The starting design is an 82-residue helical minibinder set against the 13 kDa ribonucleoprotein-associated protein of Eremothecium gossypii. All structures and outcomes here are computed, not measured.

Target: MSSTPNPKAFPLADAALTQQILDVVQQASNMRQLKKGANEATKTLNRGISEFIIMAADCEPIEILLHLPLLCEDKNVPYVFVPSRVALGRACGVSRPVIAASITTNDASAIKSQIYAVKDKIETLLI

Starting design: MSEIKRRILTVAERMKEEAKREGATPDDADAFLSAFLSSERKEIRRVVPSEKALALLVLTFLARINGDPDLLEVVERYFEEA

Folding the sequences together gives this model.
């Protein structure tokens, strides 16, 4: 069943960027640089340890996510929606949907350059 | 504006009390929010009718359930800007 994208889910990554985001999410999960869930994402933003935030555009009710763009703008952290919470969950390494995730800062990380490449693309969408 | 802030704080406190009564921990916050907003959406929209006010309600609830005073200060800034 296809779904119409929620207009409140801005910015929405296109198919190519979505795949790049999900690949980095999976690598970050393997490196323990990932927090899953809207509450956990909120905590990383408040602590100043988030590189960027991923949200799922098919979250219902989407209103449980909409404080995240406000907080990201306050903390100057990039954010983006991907179309599917099921796909985000699989990238996070779980069998359940994930509505939000946070890539956390690690200056010594082996995947730092991949994280920053995606972060730059997301920043372009937010201009 | 103090009326909207008071409404948000009152509802957020009710949400925290309900979460505690159900035994919800901060780890359960997303599930509680999903269930609460799905079941009470029309009533909450009457009290906090704008999407920004609803986002501030969610943020206030999370700040309270996590016990995070720095996040409450962020919420206060948004109230002052409105």
């Amino acid at each position: 069943m296809s779904s119409t994208p929620n207009p409140k889910a801005f910015p929405l990554a296109d198919a190519a960027l979505t795949q790049q985001i999900l690949d980095v999410v999976q690598q970050a999960s393997n490196m323990r640089q990932l927090k899953k869930g809207a509450n956990e994402a909120t905590k990383t933003l408040n602590r100043g340890i988030s590189e960027f935030i991923i949200m799922a555009a098919d979250c219902e009710p989407i209103e449980i996510l909409l404080h995240l763009p406000l907080l990201c703008e306050d903390k100057n952290v990039p954010y983006v929606f991907v179309p599917s919470r099921v796909a985000l969950g699989r990238a996070c390494g779980v069998s359940r949907p994930v509505i939000a995730a946070s890539i956390t800062t690690n200056d010594a990380s082996a995947i730092k350059s991949q994280i920053y490449a995606v972060k730059d693309k997301i920043e372009t969408l937010l201009i | 504006m103090s009326e909207i802030k008071r409404r948000i704080l009152t509802v957020a406190e009710r949400m925290k009390e309900e979460a505690k009564r159900e035994g919800a921990t901060p780890d359960d916050a997303d599930a509680f929010l999903s269930a609460f907003l799905s079941s009470e959406r029309k009533e909450i929209r009457r009290v906090v009718p704008s999407e920004k006010a609803l986002a501030l309600l969610v943020l206030t609830f999370l700040a309270r359930i996590n016990g995070d005073p720095d996040l409450l200060e962020v919420v206060e800034r948004y109230f002052e800007e409105a």

On binder helix 2, Asp30 hydrogen-bonds to the backbone of target Ala38 and Asn39, while Leu33 and Leu37 lie against target Ile64. Helix 3 covers target His67, and helix 4 reaches target Asn46, Leu70 and Asp74. Substitutions are always in the binder, and each design builds on the incumbent, the best so far.

## Design 1

Problem: Tyr78 on helix 4 rests on target Leu70 and hydrogen-bonds to its backbone. With p.Tyr78Phe, is the binder predicted to become less sticky?

Solution: No, it is predicted to become stickier, and this is the new incumbent. Phe78 loses the hydrogen bond but contacts both target Leu70 and Asp74, suggesting that the ring's fit matters more than the hydroxyl.

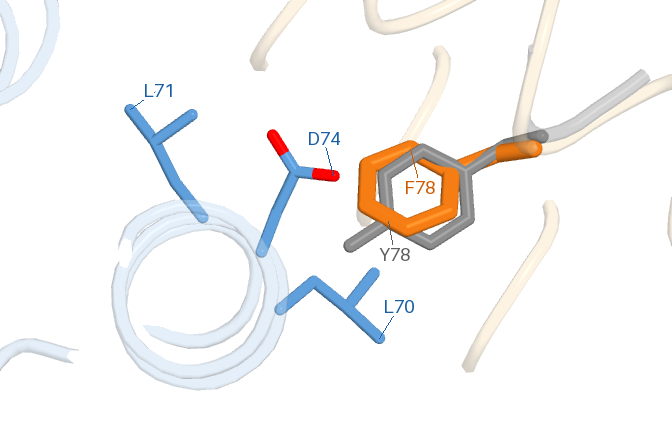
p.Tyr78Phe beside target Leu70, Leu71 and Asp74, with the old side chain gray, the new one orange and target residues blue. Only one of the repeated predictions is pictured each time, with dashes for its possible hydrogen bonds; the text goes by what most predictions agree on, which may be fewer bonds.

## Design 2

Problem: Glu18 on helix 1 has no steady target contact. Glu51 on helix 3 touches target Leu66 and salt-bridges target Lys8, but lies near the target's negative Glu63. Is p.Glu18Arg with p.Glu51Asp an improvement?

Solution: Yes, a predicted improvement, and both carry forward. The shorter Asp51 keeps both partners without crowding Glu63, plausibly easing repulsion. Arg18 makes no steady contact, though its contribution cannot be separated.

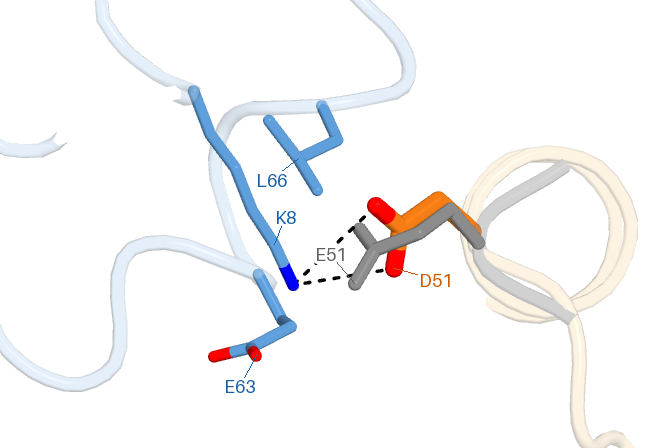
p.Glu51Asp among target Lys8, Glu63 and Leu66.

## Design 3

Problem: Leu37 lies against target Glu63 and Ile64, and Ala55 on helix 3 against target Leu66 and His67. Describe how p.Leu37Phe with p.Ala55Ser binds compared with the incumbent.

Solution: It is predicted to bind about as well, so the incumbent stays. Phe37 adds target Pro61. Ser55 trades packing against Leu66 for a hydrogen bond to its backbone, and binder Leu56 loses target Leu70. Gains and losses may cancel, or all be small.

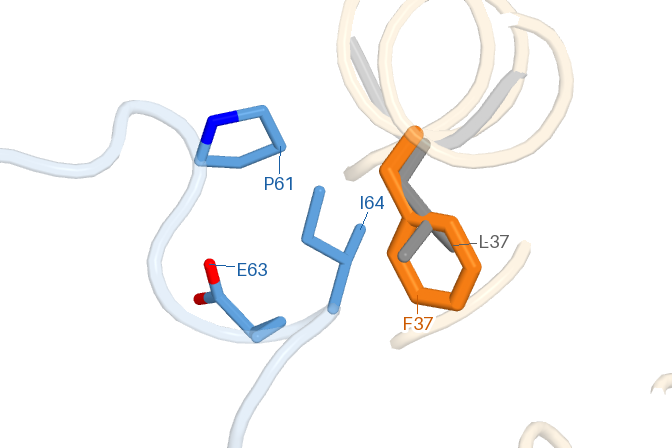
p.Leu37Phe beside target Pro61, Glu63 and Ile64.

## Design 4

Problem: Ser34 on helix 2 grazes target Glu60, Pro61 and Ile64, and Asp70 on helix 4 grazes target Asn46. Can one order p.Ser34His with p.Asp70Asn without expecting to lose binding?

Solution: Yes, predicted binding holds steady, but neither is kept. His34 hydrogen-bonds to the Glu60 backbone and leans on Ile64, while Asn70 stays peripheral. The added contacts bring no evident benefit.

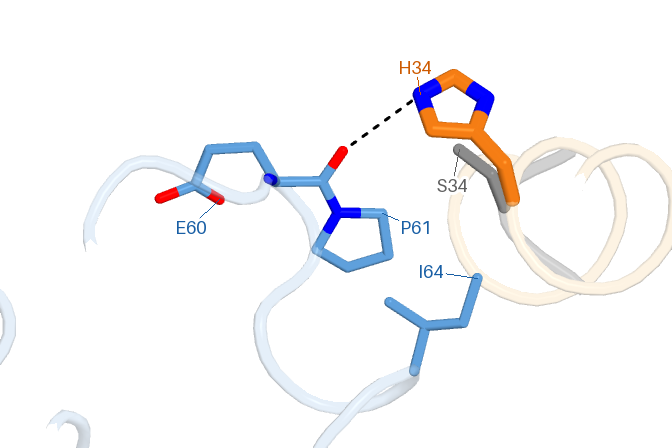
p.Ser34His near target Glu60, Pro61 and Ile64.

## Design 5

Problem: The backbone of Pro26 on helix 2 hydrogen-bonds to target Asn39. Leu62 on helix 3 nestles among target Asn39, Thr42 and His67. Can p.Pro26Thr with p.Leu62Gln out-bind the incumbent?

Solution: No, it is predicted to fall far short. Thr26 keeps the backbone bond, and Gln62 hydrogen-bonds to Thr42 and His67. Binder Asp30 gains target Ile99, while binder Leu56 loses target Leu70. Burying a polar amide may cost more than its bonds repay, although losing proline could also matter.

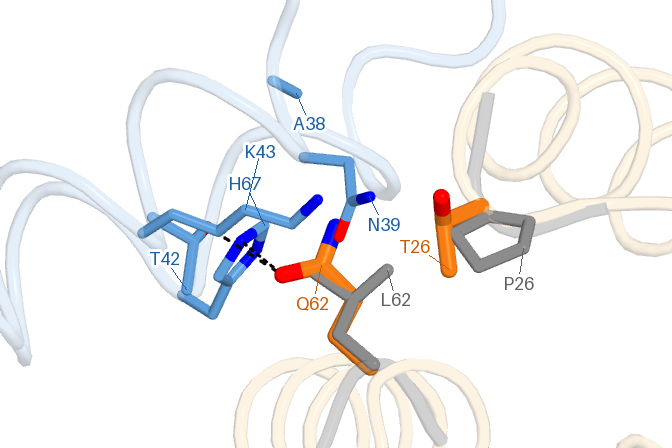
p.Leu62Gln and p.Pro26Thr around target Asn39, Thr42 and His67.

## Design 6

Problem: Leu37 still touches target Glu63 and Ile64. Is it fair to say that p.Leu37Phe alone outperforms the incumbent?

Solution: No, predicted performance is on par, and leucine stays. The ring keeps both contacts and reaches target Pro61, apparently too small a gain by itself.

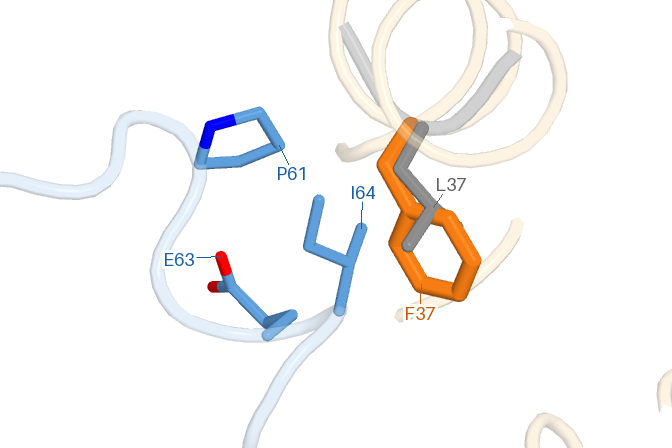
p.Leu37Phe against target Pro61, Glu63 and Ile64.

## Design 7

Problem: Asp27 on helix 2 sits near the like-charged target Glu40. Does p.Asp27Leu make the binder less sticky?

Solution: No, it is modelled as about equally sticky, and is not kept. Leu27 only brushes Glu40, and binder Leu56 loses target Leu70. The repulsion removed is probably mild.

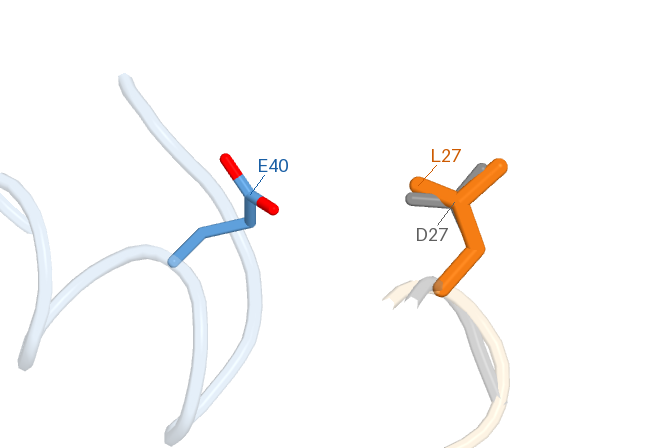
p.Asp27Leu beside target Glu40.

## Design 8

Problem: Asp51 touches target Leu66 and salt-bridges target Lys8. Thr10 on helix 1 and Val75 on helix 4 lack steady target contacts. Is combining p.Thr10Ser, p.Asp51Glu and p.Val75Leu an improvement?

Solution: No, it is a large predicted step backward, with no reliable placement on the target and so no contacts to interpret. Glu51 may restore repulsion, but the starting design docks with it, so the other changes probably contribute, perhaps through internal packing.

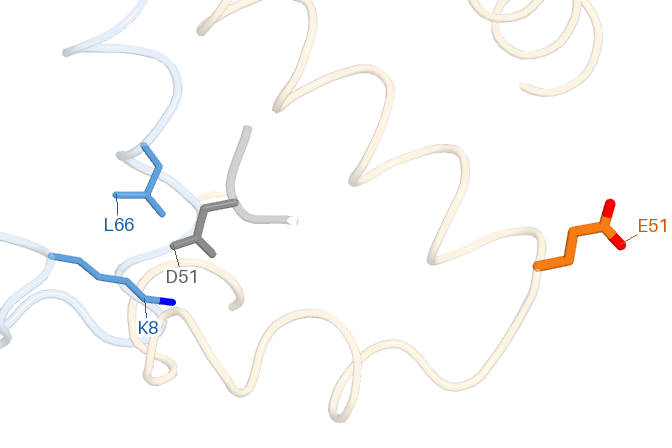
p.Asp51Glu near target Lys8 and Leu66, with the variant overlaid on the incumbent's pose.

## Design 9

Problem: Leu33 and Leu37 both cover target Ile64, and Leu37 also meets target Glu63. Describe how p.Leu33Met with p.Leu37Asn binds compared with the incumbent.

Solution: It is predicted to bind far more weakly, and its position is uncertain. Disrupting the hydrophobic cover over Ile64 is a likely cause, though neither substitution is isolated.

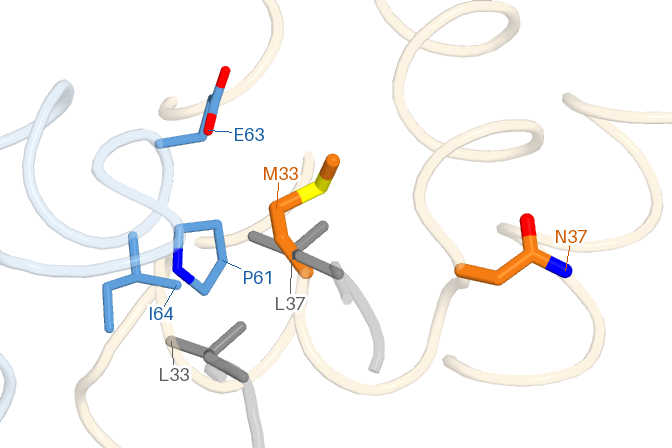
p.Leu37Asn and p.Leu33Met near target Pro61, Glu63 and Ile64, overlaid on the incumbent's pose.

## Design 10

Problem: Asp51 pairs with target Lys8 and touches target Leu66. Can one order p.Asp51Ser without expecting to lose binding?

Solution: No, predicted binding drops. Ser51 merely grazes Lys8, losing the salt bridge and the Leu66 contact. This position appears to need a negative charge.

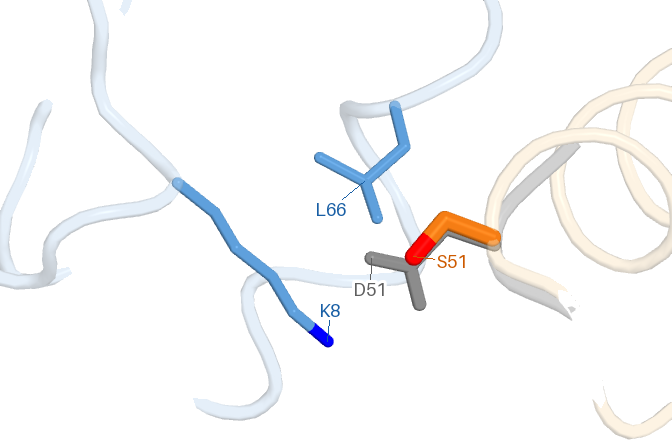
p.Asp51Ser beside target Lys8 and Leu66.

## Design 11

Problem: Ser34 skims target Glu60, Pro61 and Ile64, and Ser38, a turn along, skims Pro61. Lys52 on helix 3 has no steady target contact. Can p.Ser34Ile, p.Ser38Thr and p.Lys52Arg together out-bind the incumbent?

Solution: Yes, they are predicted to, and all three carry forward. Ile34 settles against Ile64, while Thr38 stays marginal and Arg52 finds no steady partner. Extra hydrophobic cover is a plausible reason, but the credit belongs to the set.

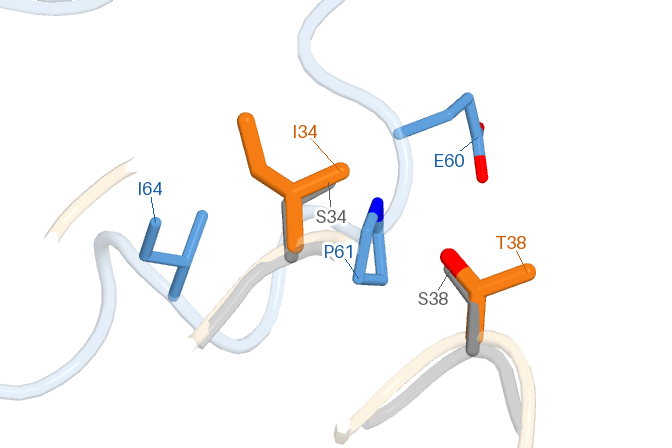
p.Ser34Ile and p.Ser38Thr near target Glu60, Pro61 and Ile64.

## Design 12

Problem: Leu37 meets target Glu63 and Ile64. Binder Asp68, in a loop, and Asp70 brush target Asn46, while binder Leu71 on helix 4 rests on target Thr42 and Asn46. Is it fair to say that combining p.Leu37Met, p.Asp68Glu, p.Asp70Tyr and p.Leu71Gln outperforms the incumbent?

Solution: No, it is predicted to underperform. Glu68 salt-bridges target Arg47 and Tyr70 leans on Asn46, but Met37 loses Glu63 and Gln71 loses Thr42. Lost packing may outweigh the gains, with no single cause identifiable.

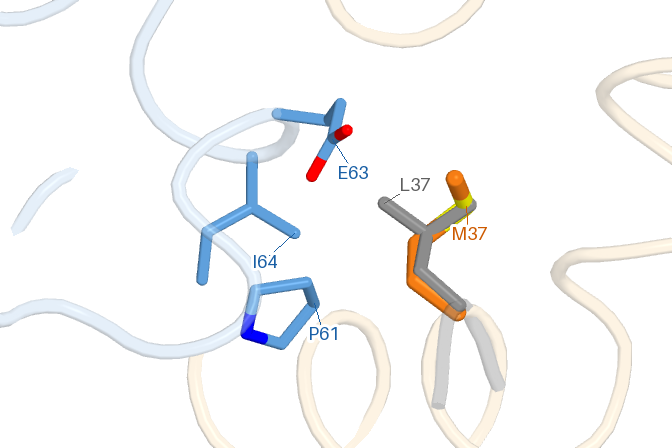
p.Leu37Met beside target Pro61, Glu63 and Ile64.

## Design 13

Problem: Thr10 and Ala31 lack steady target contacts, and Leu37 touches target Glu63 and Ile64. Arg45 on helix 2 salt-bridges Glu63 but lies near the target's positive Lys8. With p.Thr10Ser, p.Ala31Asp, p.Leu37Phe and p.Arg45Tyr, does the binder become less sticky?

Solution: No, it is predicted to become stickier, and all four carry forward. Tyr45 lies against Glu63 and hydrogen-bonds to it, Phe37 adds target Pro61, and Ser10 and Asp31 make no steady contact. Since Phe37 alone ties, relieving repulsion near Lys8 may matter, possibly together with the added packing.

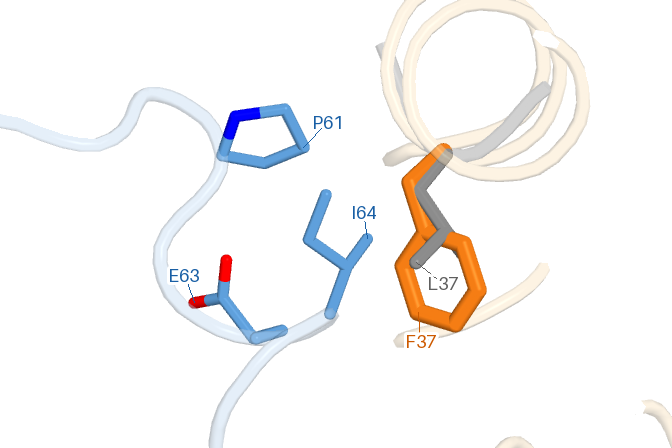
p.Leu37Phe with target Pro61, Glu63 and Ile64.

## Design 14

Problem: Binder Leu71 now rests on target Asn46 only. Is p.Leu71Gln an improvement?

Solution: No, it is predicted to be on par, and is not kept. Gln71 still touches Asn46, though binder Asp68 loses its hydrogen bond there. Binder Phe78 gains target Leu71, while binder Arg77 and Glu81 approach the like-charged target Lys75 and Asp74, respectively. The position seems to tolerate a polar side chain.

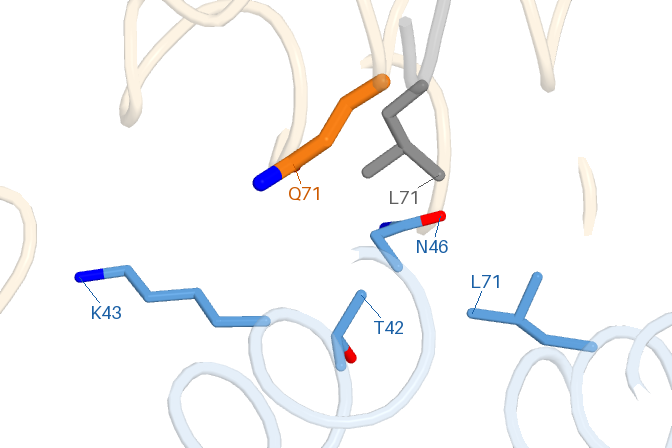
Binder p.Leu71Gln near target Thr42, Lys43, Asn46 and Leu71.

## Design 15

Problem: Leu56 on helix 3 only grazes target Leu70. Describe how p.Leu56Gln binds compared with the incumbent.

Solution: It is predicted to bind more weakly. Gln56 has no steady target contact, while binder Leu71 gains target Thr42. These small shifts explain little; leucine may help support the binder's own fold.

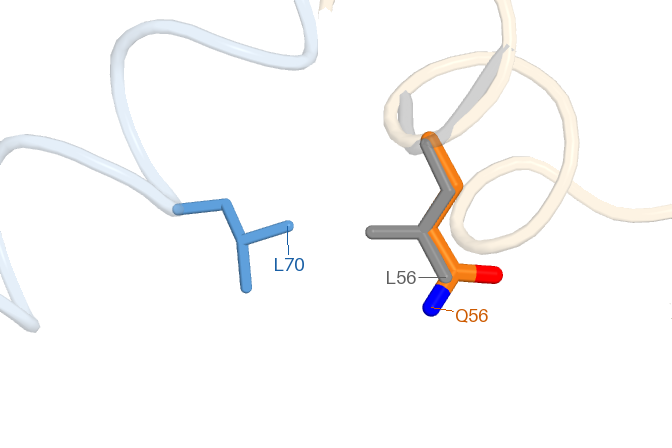
p.Leu56Gln beside target Leu70.

## Design 16

Problem: On helix 3, Leu54 touches target Glu63, and Asn66 hydrogen-bonds to target Asn39 and touches target Lys43. Binder Leu71 meets target Asn46, and Phe78 meets target Leu70 and Asp74. Can one order p.Leu54Thr, p.Asn66Tyr, p.Leu71Gln and p.Phe78Leu together without expecting to lose binding?

Solution: No, predicted binding drops sharply, and no dependable docking emerges. Because Gln71 alone is tolerated, suspicion falls on the other three or on the combination.

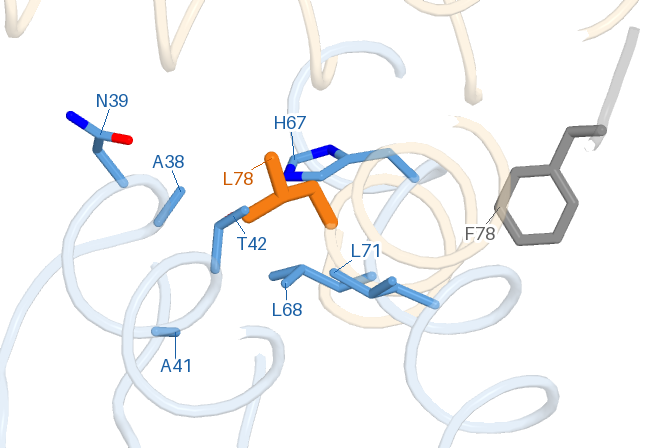
p.Phe78Leu overlaid on the incumbent's pose, with target residues including Asn39, Thr42, His67 and Leu71.

## What the target wants

The best overall is Design 13, with a confidently modelled interface and far better predicted binding than the start.

Its sequence: MSEIKRRILSVAERMKERAKREGATPDDADDFLIAFFTSERKEIYRVVPSDRALALLVLTFLARINGDPDLLEVVERFFEEA

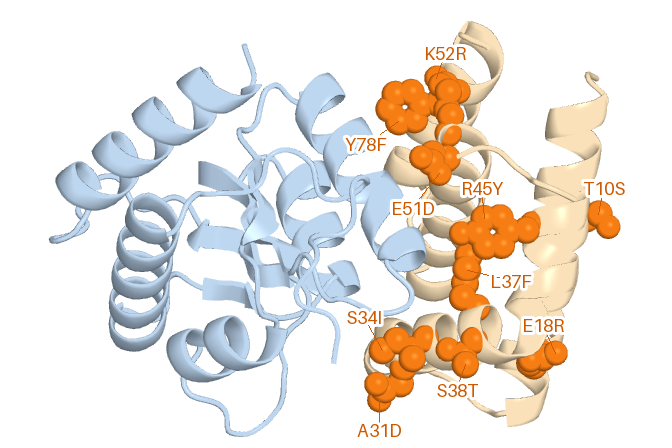
The whole final complex, with the target pale blue, the binder pale orange and side chains that differ from the start as orange spheres.

The predictions favor a hydrophobic center: binder Leu33, Ile34 and Phe37 over target Ile64, binder Ala55, Val58, Leu59 and Leu62 around target His67, and phenylalanine rather than tyrosine at binder position 78, against target Leu70.

Around it, they favor a short acid at binder position 51 for target Lys8, with binder Arg41 and neutral Tyr45 engaging target Glu63. Those opposite target charges lie close enough that a charged partner for one can repel the other. Hydrogen bonds from binder Asp30 and Asn66 to target Asn39, and the salt bridge from binder Arg77 to target Asp74, persist, though none is tested alone.

The predictions argue against removing the charge at binder position 51 or making position 56 polar and, from combined substitutions only, against polar residues at 37 and 62. An extra hydrogen bond or salt bridge is no assurance of better predicted binding, especially when hydrophobic packing is given up for it.